Client: The target is the TnpV protein: MEKYDENENLKKEYYDESNGLWYKLKGDYYYPMIAVPKQEKISLGKYGRARLNYIKQHKKYLYTELMMTGTLNQHLAEIDKTANQIVNEIVCEMARKENVPIHYDGKMNQLEWVGLMNNYKNCAKEIIYSESIYY

The starting antibody Fv, with heavy (HC) and light (LC) chains each numbered sequentially, is: VH: QVQLQQSGSELVRPGASVKLSCKASGYNFTVGLMHWVKQRPGQGLEWIGTIITVGGITYYDEKFKNKATLTVDTSSSTAFMQLSSLTSEDSAVYFCTRLVRDKDSPTPFLYWGQGTLVTVSA VL: QAVVTQESALTTSPGETVTLTCRSSTGAITYAHLLNWVQEKPDHFFTGLIGDMYNRRPGVPARFSGSLIGHKAALTITGAQTEDESVYFCALILFFNFVFGGGTKLTVL

This is the structural model for those sequences.
């Protein structure tokens, strides 16, 4: 009944009480409407997505403020940029200390080089998540 | 329980160097960081710098770039700060501090060492 | 570089409500800032009170609360006690850099 009016016609918009979202009819399908100010469109990396999930669950005042001011995607993009920069700095320093080239140069086994670089990156990610993203 | 245990008081002469320590327990030091802070009487708190244990990456306040050197020893869970070319202006209490999240809390809080008094005698 | 400003001193009486504020030179303080409140007790004893703007550290009396008021971070003591006489610092944390306020000396008479 929530999708239909008194005359059995599809409503252009309806509210779903089970999930708290408004839906808008576009063509033959209903799509959820997020009742928030317009946001700048950006592409999010993994750190931005992790940050989003964290603040939705654990920093609701921050999430609400960013949504209401239209600055959520800008915040997430800045987190993404800064996290990637710091991860790269840590990886480069770890490689330098172990005399591992930061770009594969063919002097060592390629699978071994990939394994070392992935290990450095995983160590750096653990710090970024614990000290930046999950704040 | 998070604890930051700092080394004891130092009495040093002008021009000398001193190395202060901060032993961490109650969290995983090997994937973390440590901040260092200076307090002179009547001067409030000054951030000196931060060290990231993985890779030994350091960030210093501009004022301390040529004064302080931060290092870590992950095998002993200890952070160090060396102060060089000491003057009377370096007489202060020095703290290690960091944000730590307990397993049952989503919010990190600042935990402080007890402080190390450095006195530079004229 | 950001400068963080606090009241230099405030005086209150037992049972009164007092609010300490923290302002950044670079603009409004918002919920996006990772802000902490720290109490200095006698003999340079520092303890964290509030983390991430509004979260009271376990064991801190319920009379302490953190908030955002008029683009400033605020520490409110509801029903001040004589043992609350201390210096209170705010710390603005941006990734791995700290900026401390000058501290507010609270006197409870």
């Amino acid at each position: 009944m929530e999708k239909y009016d008194e005359n059995e016609n599809l409503k252009k918009e309806y509210y779903d009480e089970s999930n708290g979202l408004w839906y808008k009819l576009k063509g033959d399908y209903y799509y959820p409407m997020i009742a928030v100010p317009k946001q700048e469109k950006i592409s999010l990396g993994k750190y931005g997505r992790a940050r989003l999930n964290y603040i939705k669950q654990h920093k609701k005042y921050l999430y609400t403020e960013l949504m209401m001011t239209g600055t959520l995607n800008q915040h997430l993009a800045e987190i993404d940029k800064t996290a990637n920069q710091i991860v790269n700095e840590i990886v480069c320093e770890m490689a330098r200390k172990e005399n591992v080239p930061i770009h594969y140069d063919g002097k060592m086994n390629q699978l071994e080089w990939v394994g070392l670089m992935n290990n450095y990156k995983n160590c750096a990610k653990e710090i970024i998540y614990s000290e930046s993203i999950y704040y | 329980q998070v604890q930051l245990q700092q080394s004891g008081s130092e009495l040093v002469r002008p021009g000398a160097s001193v190395k202060l320590s901060c032993k961490a327990s109650g969290y995983n030091f090997t994937v973390g960081l440590m901040h260092w802070v200076k307090q002179r009487p009547g001067q409030g708190l000054e951030w000196i710098g931060t060290i990231i244990t993985v890779g030994g990456i350091t960030y210093y306040d501009e004022k301390f770039k040529n004064k302080a050197t931060l290092t870590v020893d992950t095998s002993s869970s200890t952070a160090f700060m060396q102060l060089s070319s000491l003057t009377s202006e370096d007489s202060a209490v020095y703290f290690c501090t960091r944000l730590v999240r307990d397993k049952d809390s989503p919010t990190p809080f600042l935990y402080w060492g007890q402080g190390t008094l450095v006195t530079v005698s004229a | 570089q950001a400068v963080v400003t606090q009241e230099s001193a405030l005086t209150t009486s037992p049972g009164e409500t007092v609010t300490l504020t923290c302002r950044s030179s670079t603009g409004a303080i918002t919920y996006a800032h990772l802000l902490n409140w720290v109490q200095e007790k006698p003999d340079h004893f520092f303890t964290g009170l509030i983390g991430d703007m509004y979260n009271r550290r376990p064991g801190v009396p319920a009379r302490f609360s953190g908030s955002l008021i008029g683009h400033k971070a605020a520490l409110t003591i509801t029903g001040a006690q004589t043992e609350d006489e201390s210096v209170y610092f705010c710390a603005l944390i941006l990734f791995f850099n700290f900026v401390f306020g000058g501290g507010t000396k609270l006197t409870v008479l």

Consultant: Every structure and outcome here is predicted; none is measured.

Client: The first round puts alanine in place of HC Gly55, whose backbone hydrogen-bonds to target Lys97, and isoleucine in place of LC Asn55, which has no steady target contact. Is this variant a weaker or stronger partner?

Consultant: Stronger, the predictions suggest. HC Ala55 keeps the bond and adds packing against target Ile90 and Glu93, while LC Ile55 stays unengaged and HC Val31 loses target Ile127. The added methyl plausibly fills space against the helix, but neither change can be credited alone. Both carry forward.

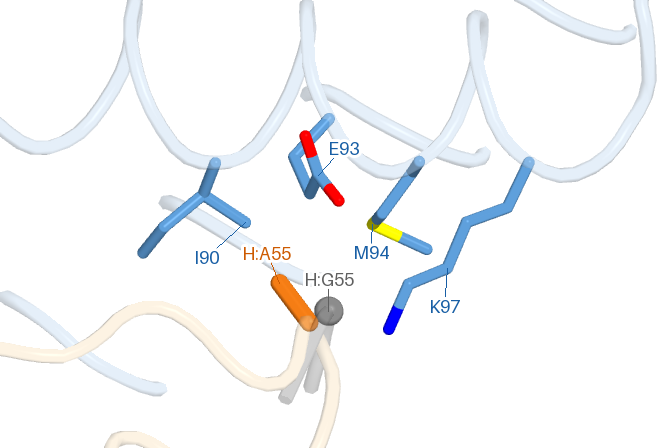
Alanine (orange) in place of HC Gly55 (gray), with target Ile90, Glu93, Met94 and Lys97 (blue). These views use one predicted model apiece and draw its polar contacts as dashes; a bond that most other predictions lack is treated as absent in the text.

Client: Next is lysine in place of HC Val31, which rests against target Glu126. Would it bind better or worse than the incumbent?

Consultant: Better, as modelled. Lysine still packs against that glutamate and adds a salt bridge, so complementary charge probably explains the gain. It stays.

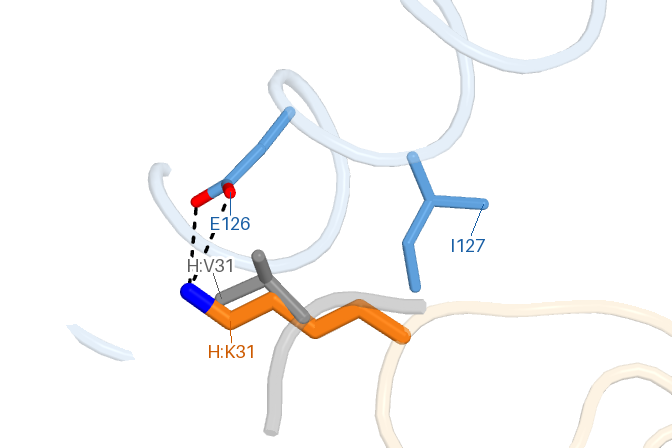
Lysine in place of HC Val31, with target Glu126 and Ile127.

Client: Now come proline in place of HC Thr53, lysine in place of HC Arg101 and tyrosine in place of HC Phe109. Only the arginine has a steady contact, a hydrogen bond to the backbone of target Tyr134. Is binding less or more avid?

Consultant: More avid, by prediction. HC Lys101 keeps that bond and adds another to target Tyr54, and HC Lys31 reaches target Ile127. The new proline and tyrosine make no lasting contact but might shape their loops, so credit belongs to the set. All three are kept.

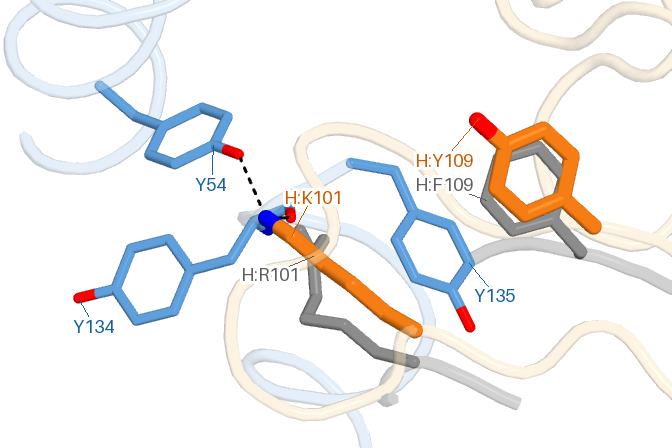
Lysine in place of HC Arg101 and tyrosine in place of HC Phe109, with target Tyr54, Tyr134 and Tyr135.

Client: HC Gly32 only grazes target Glu131. Does aspartate in its place damage the interface?

Consultant: Yes, predicted binding likely suffers. The aspartate sets negative charge beside target Glu131, which loses its salt bridge to HC Arg98, probably through repulsion. Packing also disappears between HC Lys31 and target Ile127, and between LC Tyr31 and target Glu65. Glycine stays.

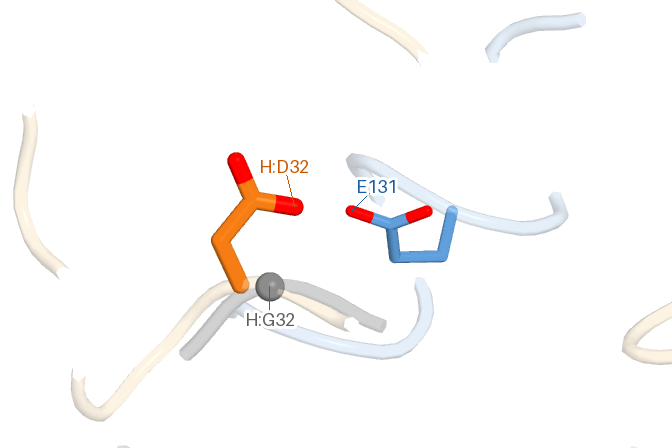
Aspartate in place of HC Gly32, with target Glu131.

Client: Does glutamine in place of HC Val100, which has no regular target contact, make a weaker or stronger partner?

Consultant: Stronger, it appears from the modelling. Glutamine has no steady contact either, but backbone hydrogen bonds appear from HC Leu33 to target Glu131 and from HC Leu99 to target Tyr135. It may help indirectly, by altering how the loops sit. It joins the incumbent.

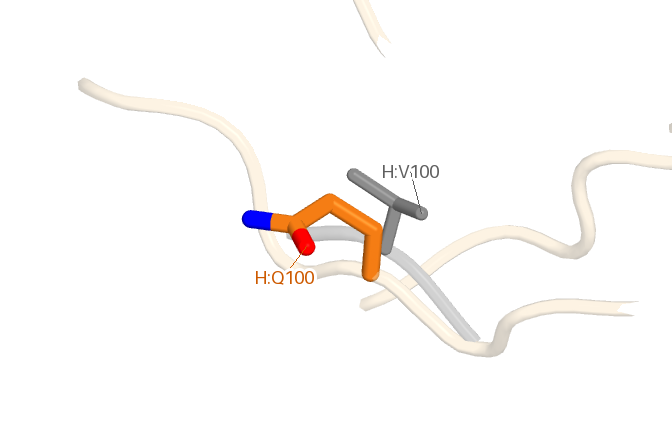
Glutamine in place of HC Val100, with no target residue near enough to show.

Client: Would threonine in place of HC Ser105, also without a stable contact, bind better or worse?

Consultant: Neither; predicted binding is about the same. Threonine is equally unengaged, so its extra methyl presumably finds nothing to grip. Serine remains.

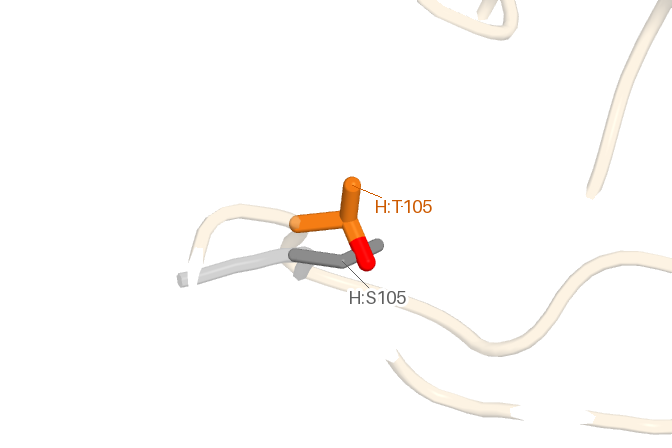
Threonine in place of HC Ser105, with no target residue within drawing range.

Client: LC Tyr54 lies against target Tyr61. With phenylalanine in its place, does the antibody bind less or more avidly?

Consultant: About equally avidly, as computed. The ring keeps that packing, suggesting the hydroxyl is dispensable. LC Asp52 gains a hydrogen bond and packing with target Tyr61, without evident benefit. The incumbent stands.

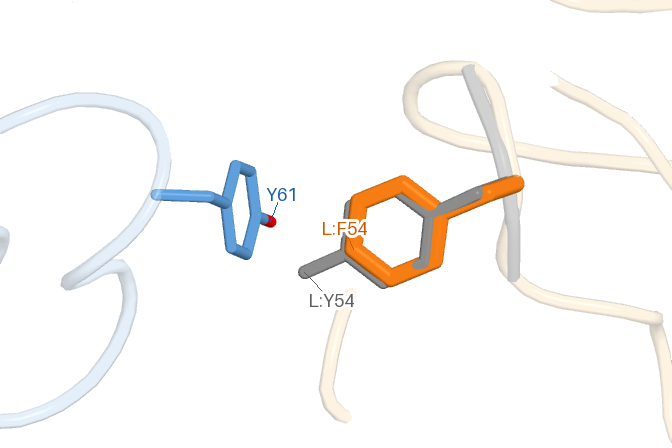
Phenylalanine in place of LC Tyr54, with target Tyr61 and the old binder overlaid on the new pose.

Client: This round has isoleucine in place of HC Val54, which touches target Met94 and Cys123, and valine in place of HC Ile57, which touches target Glu89, Ile90 and Glu93. Does the pair harm the interface?

Consultant: No, modelled binding likely holds. HC Ile54 keeps the same partners, and the shorter HC Val57 gives up only target Glu89. Both remain branched and hydrophobic, which may be enough. Neither is adopted.

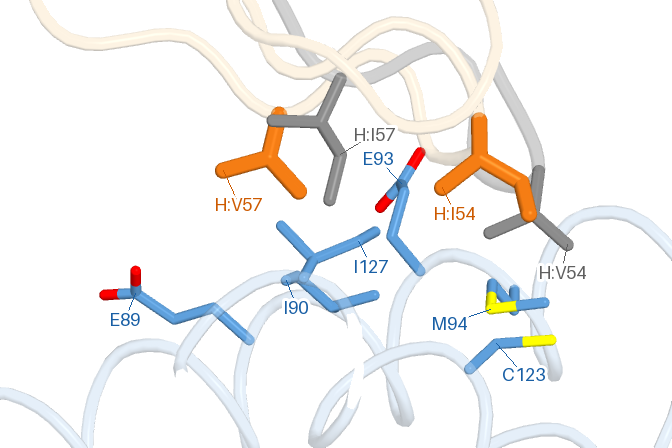
Isoleucine in place of HC Val54 and valine in place of HC Ile57, with target Glu89, Ile90, Glu93, Met94 and Cys123.

Client: LC Phe96 packs against target Ile86. Does leucine in its place give a weaker or stronger partner?

Consultant: Apparently neither, in the predictions. Leucine merely brushes that isoleucine, HC Ile52 loses target Ile127, and LC Phe95 loses target Ile79. New packing may compensate, since HC Tyr59 meets target Ile86 and LC Phe95 meets target Ile128. Phenylalanine stays.

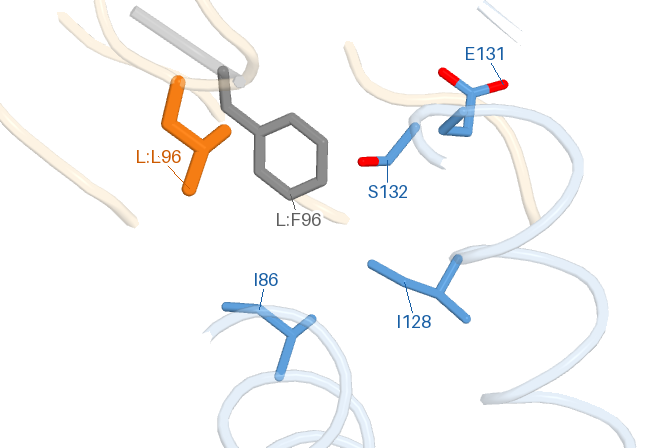
Leucine in place of LC Phe96, with target Ile86, Ile128, Glu131 and Ser132.

Client: Would tyrosine in place of LC Phe95, which sits on target Ile79 and Thr82, bind better or worse?

Consultant: About the same, by computation. Tyrosine keeps both contacts and hydrogen-bonds to target Glu78, perhaps only repaying the cost of taking those polar groups from water. It is not kept.

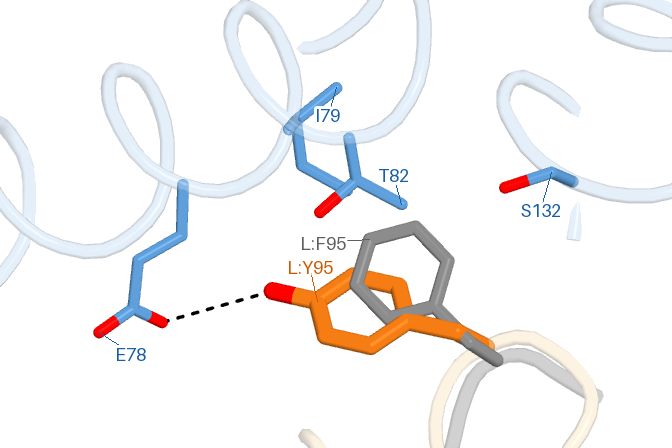
Tyrosine in place of LC Phe95, with target Glu78, Ile79, Thr82 and Ser132.

Client: Isoleucine in place of HC Val54 returns, with alanine in place of HC Thr107. The valine touches target Met94 and Cys123; the threonine touches nothing consistently. Is binding less or more avid?

Consultant: Much the same, as predicted. Isoleucine additionally reaches target Ile127, while alanine stays unengaged. The extra packing seems to add little, and the incumbent continues.

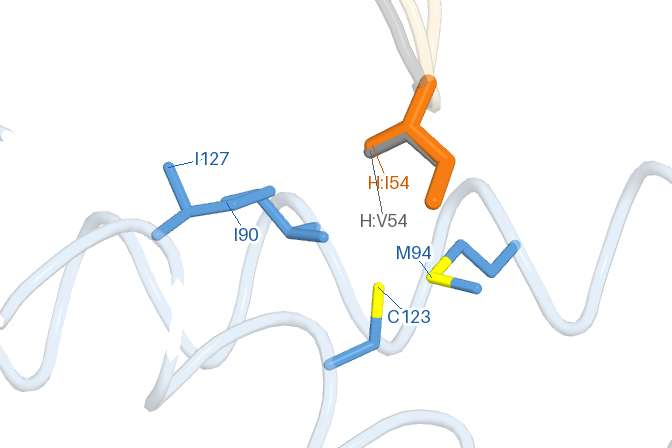
Isoleucine in place of HC Val54, with target Ile90, Met94, Cys123 and Ile127.

Client: Now the same HC Val54 change comes with lysine in place of LC Arg57, which lacks a steady target contact. Is the interface damaged?

Consultant: No, binding is expected to hold. Isoleucine touches just the valine's partners, target Met94 and Cys123, and lysine finds none. Valine appears to be large enough already. Neither change is retained.

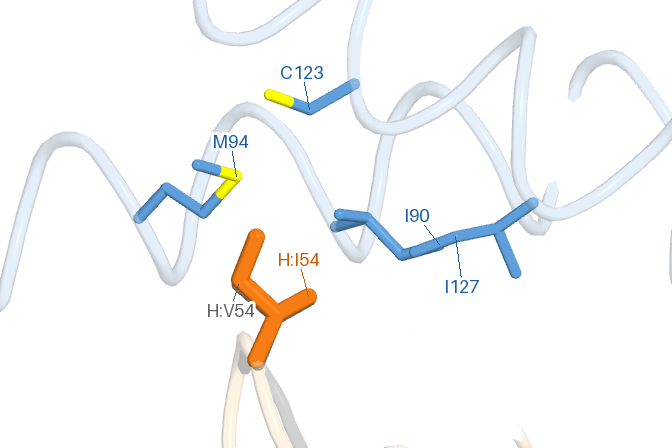
Isoleucine in place of HC Val54, beside target Ile90, Met94, Cys123 and Ile127.

Client: Consider arginine in place of LC Tyr31 and tyrosine in place of LC Asp52. The old tyrosine packs against target Tyr61, Leu62 and Glu65, with a backbone hydrogen bond to that glutamate; the aspartate forms a salt bridge with target Lys59. Is this partner weaker or stronger?

Consultant: Weaker, the predictions indicate. LC Arg31 still touches target Tyr61 and Leu62, but trades the packing and backbone bond at target Glu65 for a salt bridge, and LC Thr30 loses that glutamate. LC Tyr52 leans on target Lys59 and Leu62 without the charge pairing. These losses probably outweigh the gains, which include a backbone bond from HC Pro106 to target Lys59, though neither change can be blamed alone. Both are dropped.

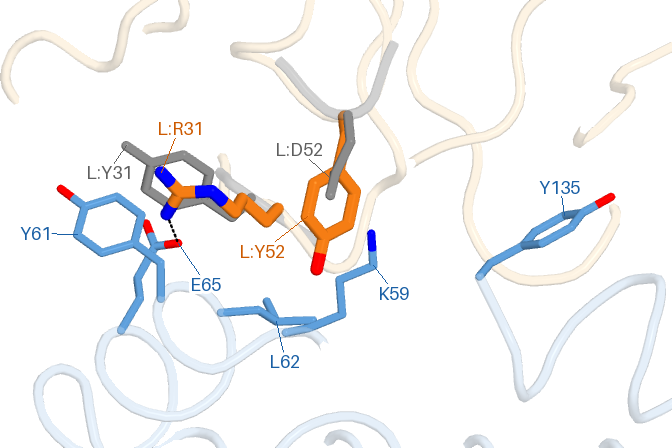
Arginine in place of LC Tyr31 and tyrosine in place of LC Asp52, with target Lys59, Tyr61, Leu62 and Glu65.

Client: Would serine in place of LC Tyr54, the ring against target Tyr61, bind better or worse than the incumbent?

Consultant: Neither, as modelled. Serine loses the contact, so that packing seems to contribute little. Tyrosine remains.

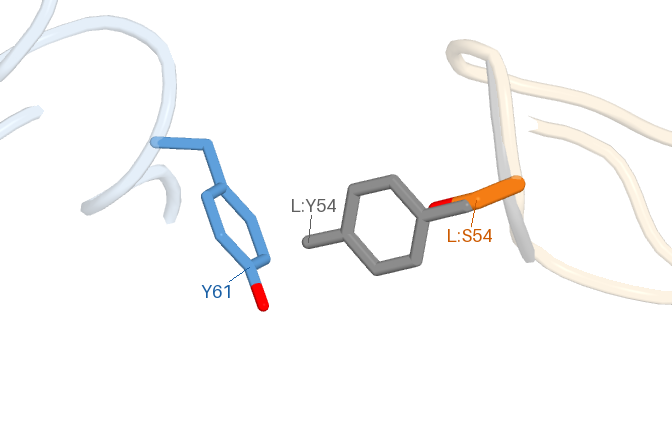
Serine in place of LC Tyr54, with target Tyr61.

Client: Which design is best overall?

Consultant: The incumbent from round five, predicted to bind far better than the start. It carries HC Lys31, Pro53, Ala55, Gln100, Lys101 and Tyr109, plus LC Ile55: VH: QVQLQQSGSELVRPGASVKLSCKASGYNFTKGLMHWVKQRPGQGLEWIGTIIPVAGITYYDEKFKNKATLTVDTSSSTAFMQLSSLTSEDSAVYFCTRLQKDKDSPTPYLYWGQGTLVTVSA VL: QAVVTQESALTTSPGETVTLTCRSSTGAITYAHLLNWVQEKPDHFFTGLIGDMYIRRPGVPARFSGSLIGHKAALTITGAQTEDESVYFCALILFFNFVFGGGTKLTVL

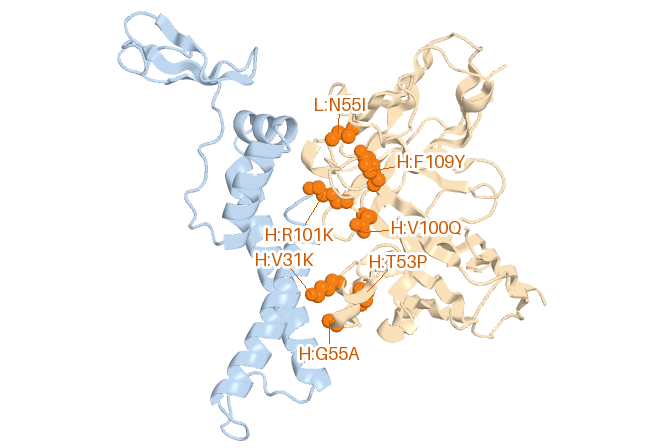
The final complex, with the target pale blue, the binder pale orange and side chains that differ from the start as orange spheres.

Client: What does this target want from a binder?

Consultant: The predictions favor complementary charges: HC Lys31 against target Glu126, HC Arg98 against target Glu131, and LC Asp52 against target Lys59.

They also favor aliphatic side chains at HC 52, 54, 55 and 57, around target Ile90 and Met94, and hydrophobic ones at LC 95 and 96, over target Ile79, Thr82 and Ile86. LC Tyr31 covers target Tyr61, Leu62 and Glu65. HC Leu99, HC Pro108 and LC Leu34 gather around target Tyr135, while HC Lys101 donates hydrogen bonds nearby and HC Gln100 seems to help indirectly.

They argue against aspartate at HC 32 and against combining arginine at LC 31 with tyrosine at LC 52. LC 54 looks tolerant, and an extra contact does not by itself promise stronger predicted binding.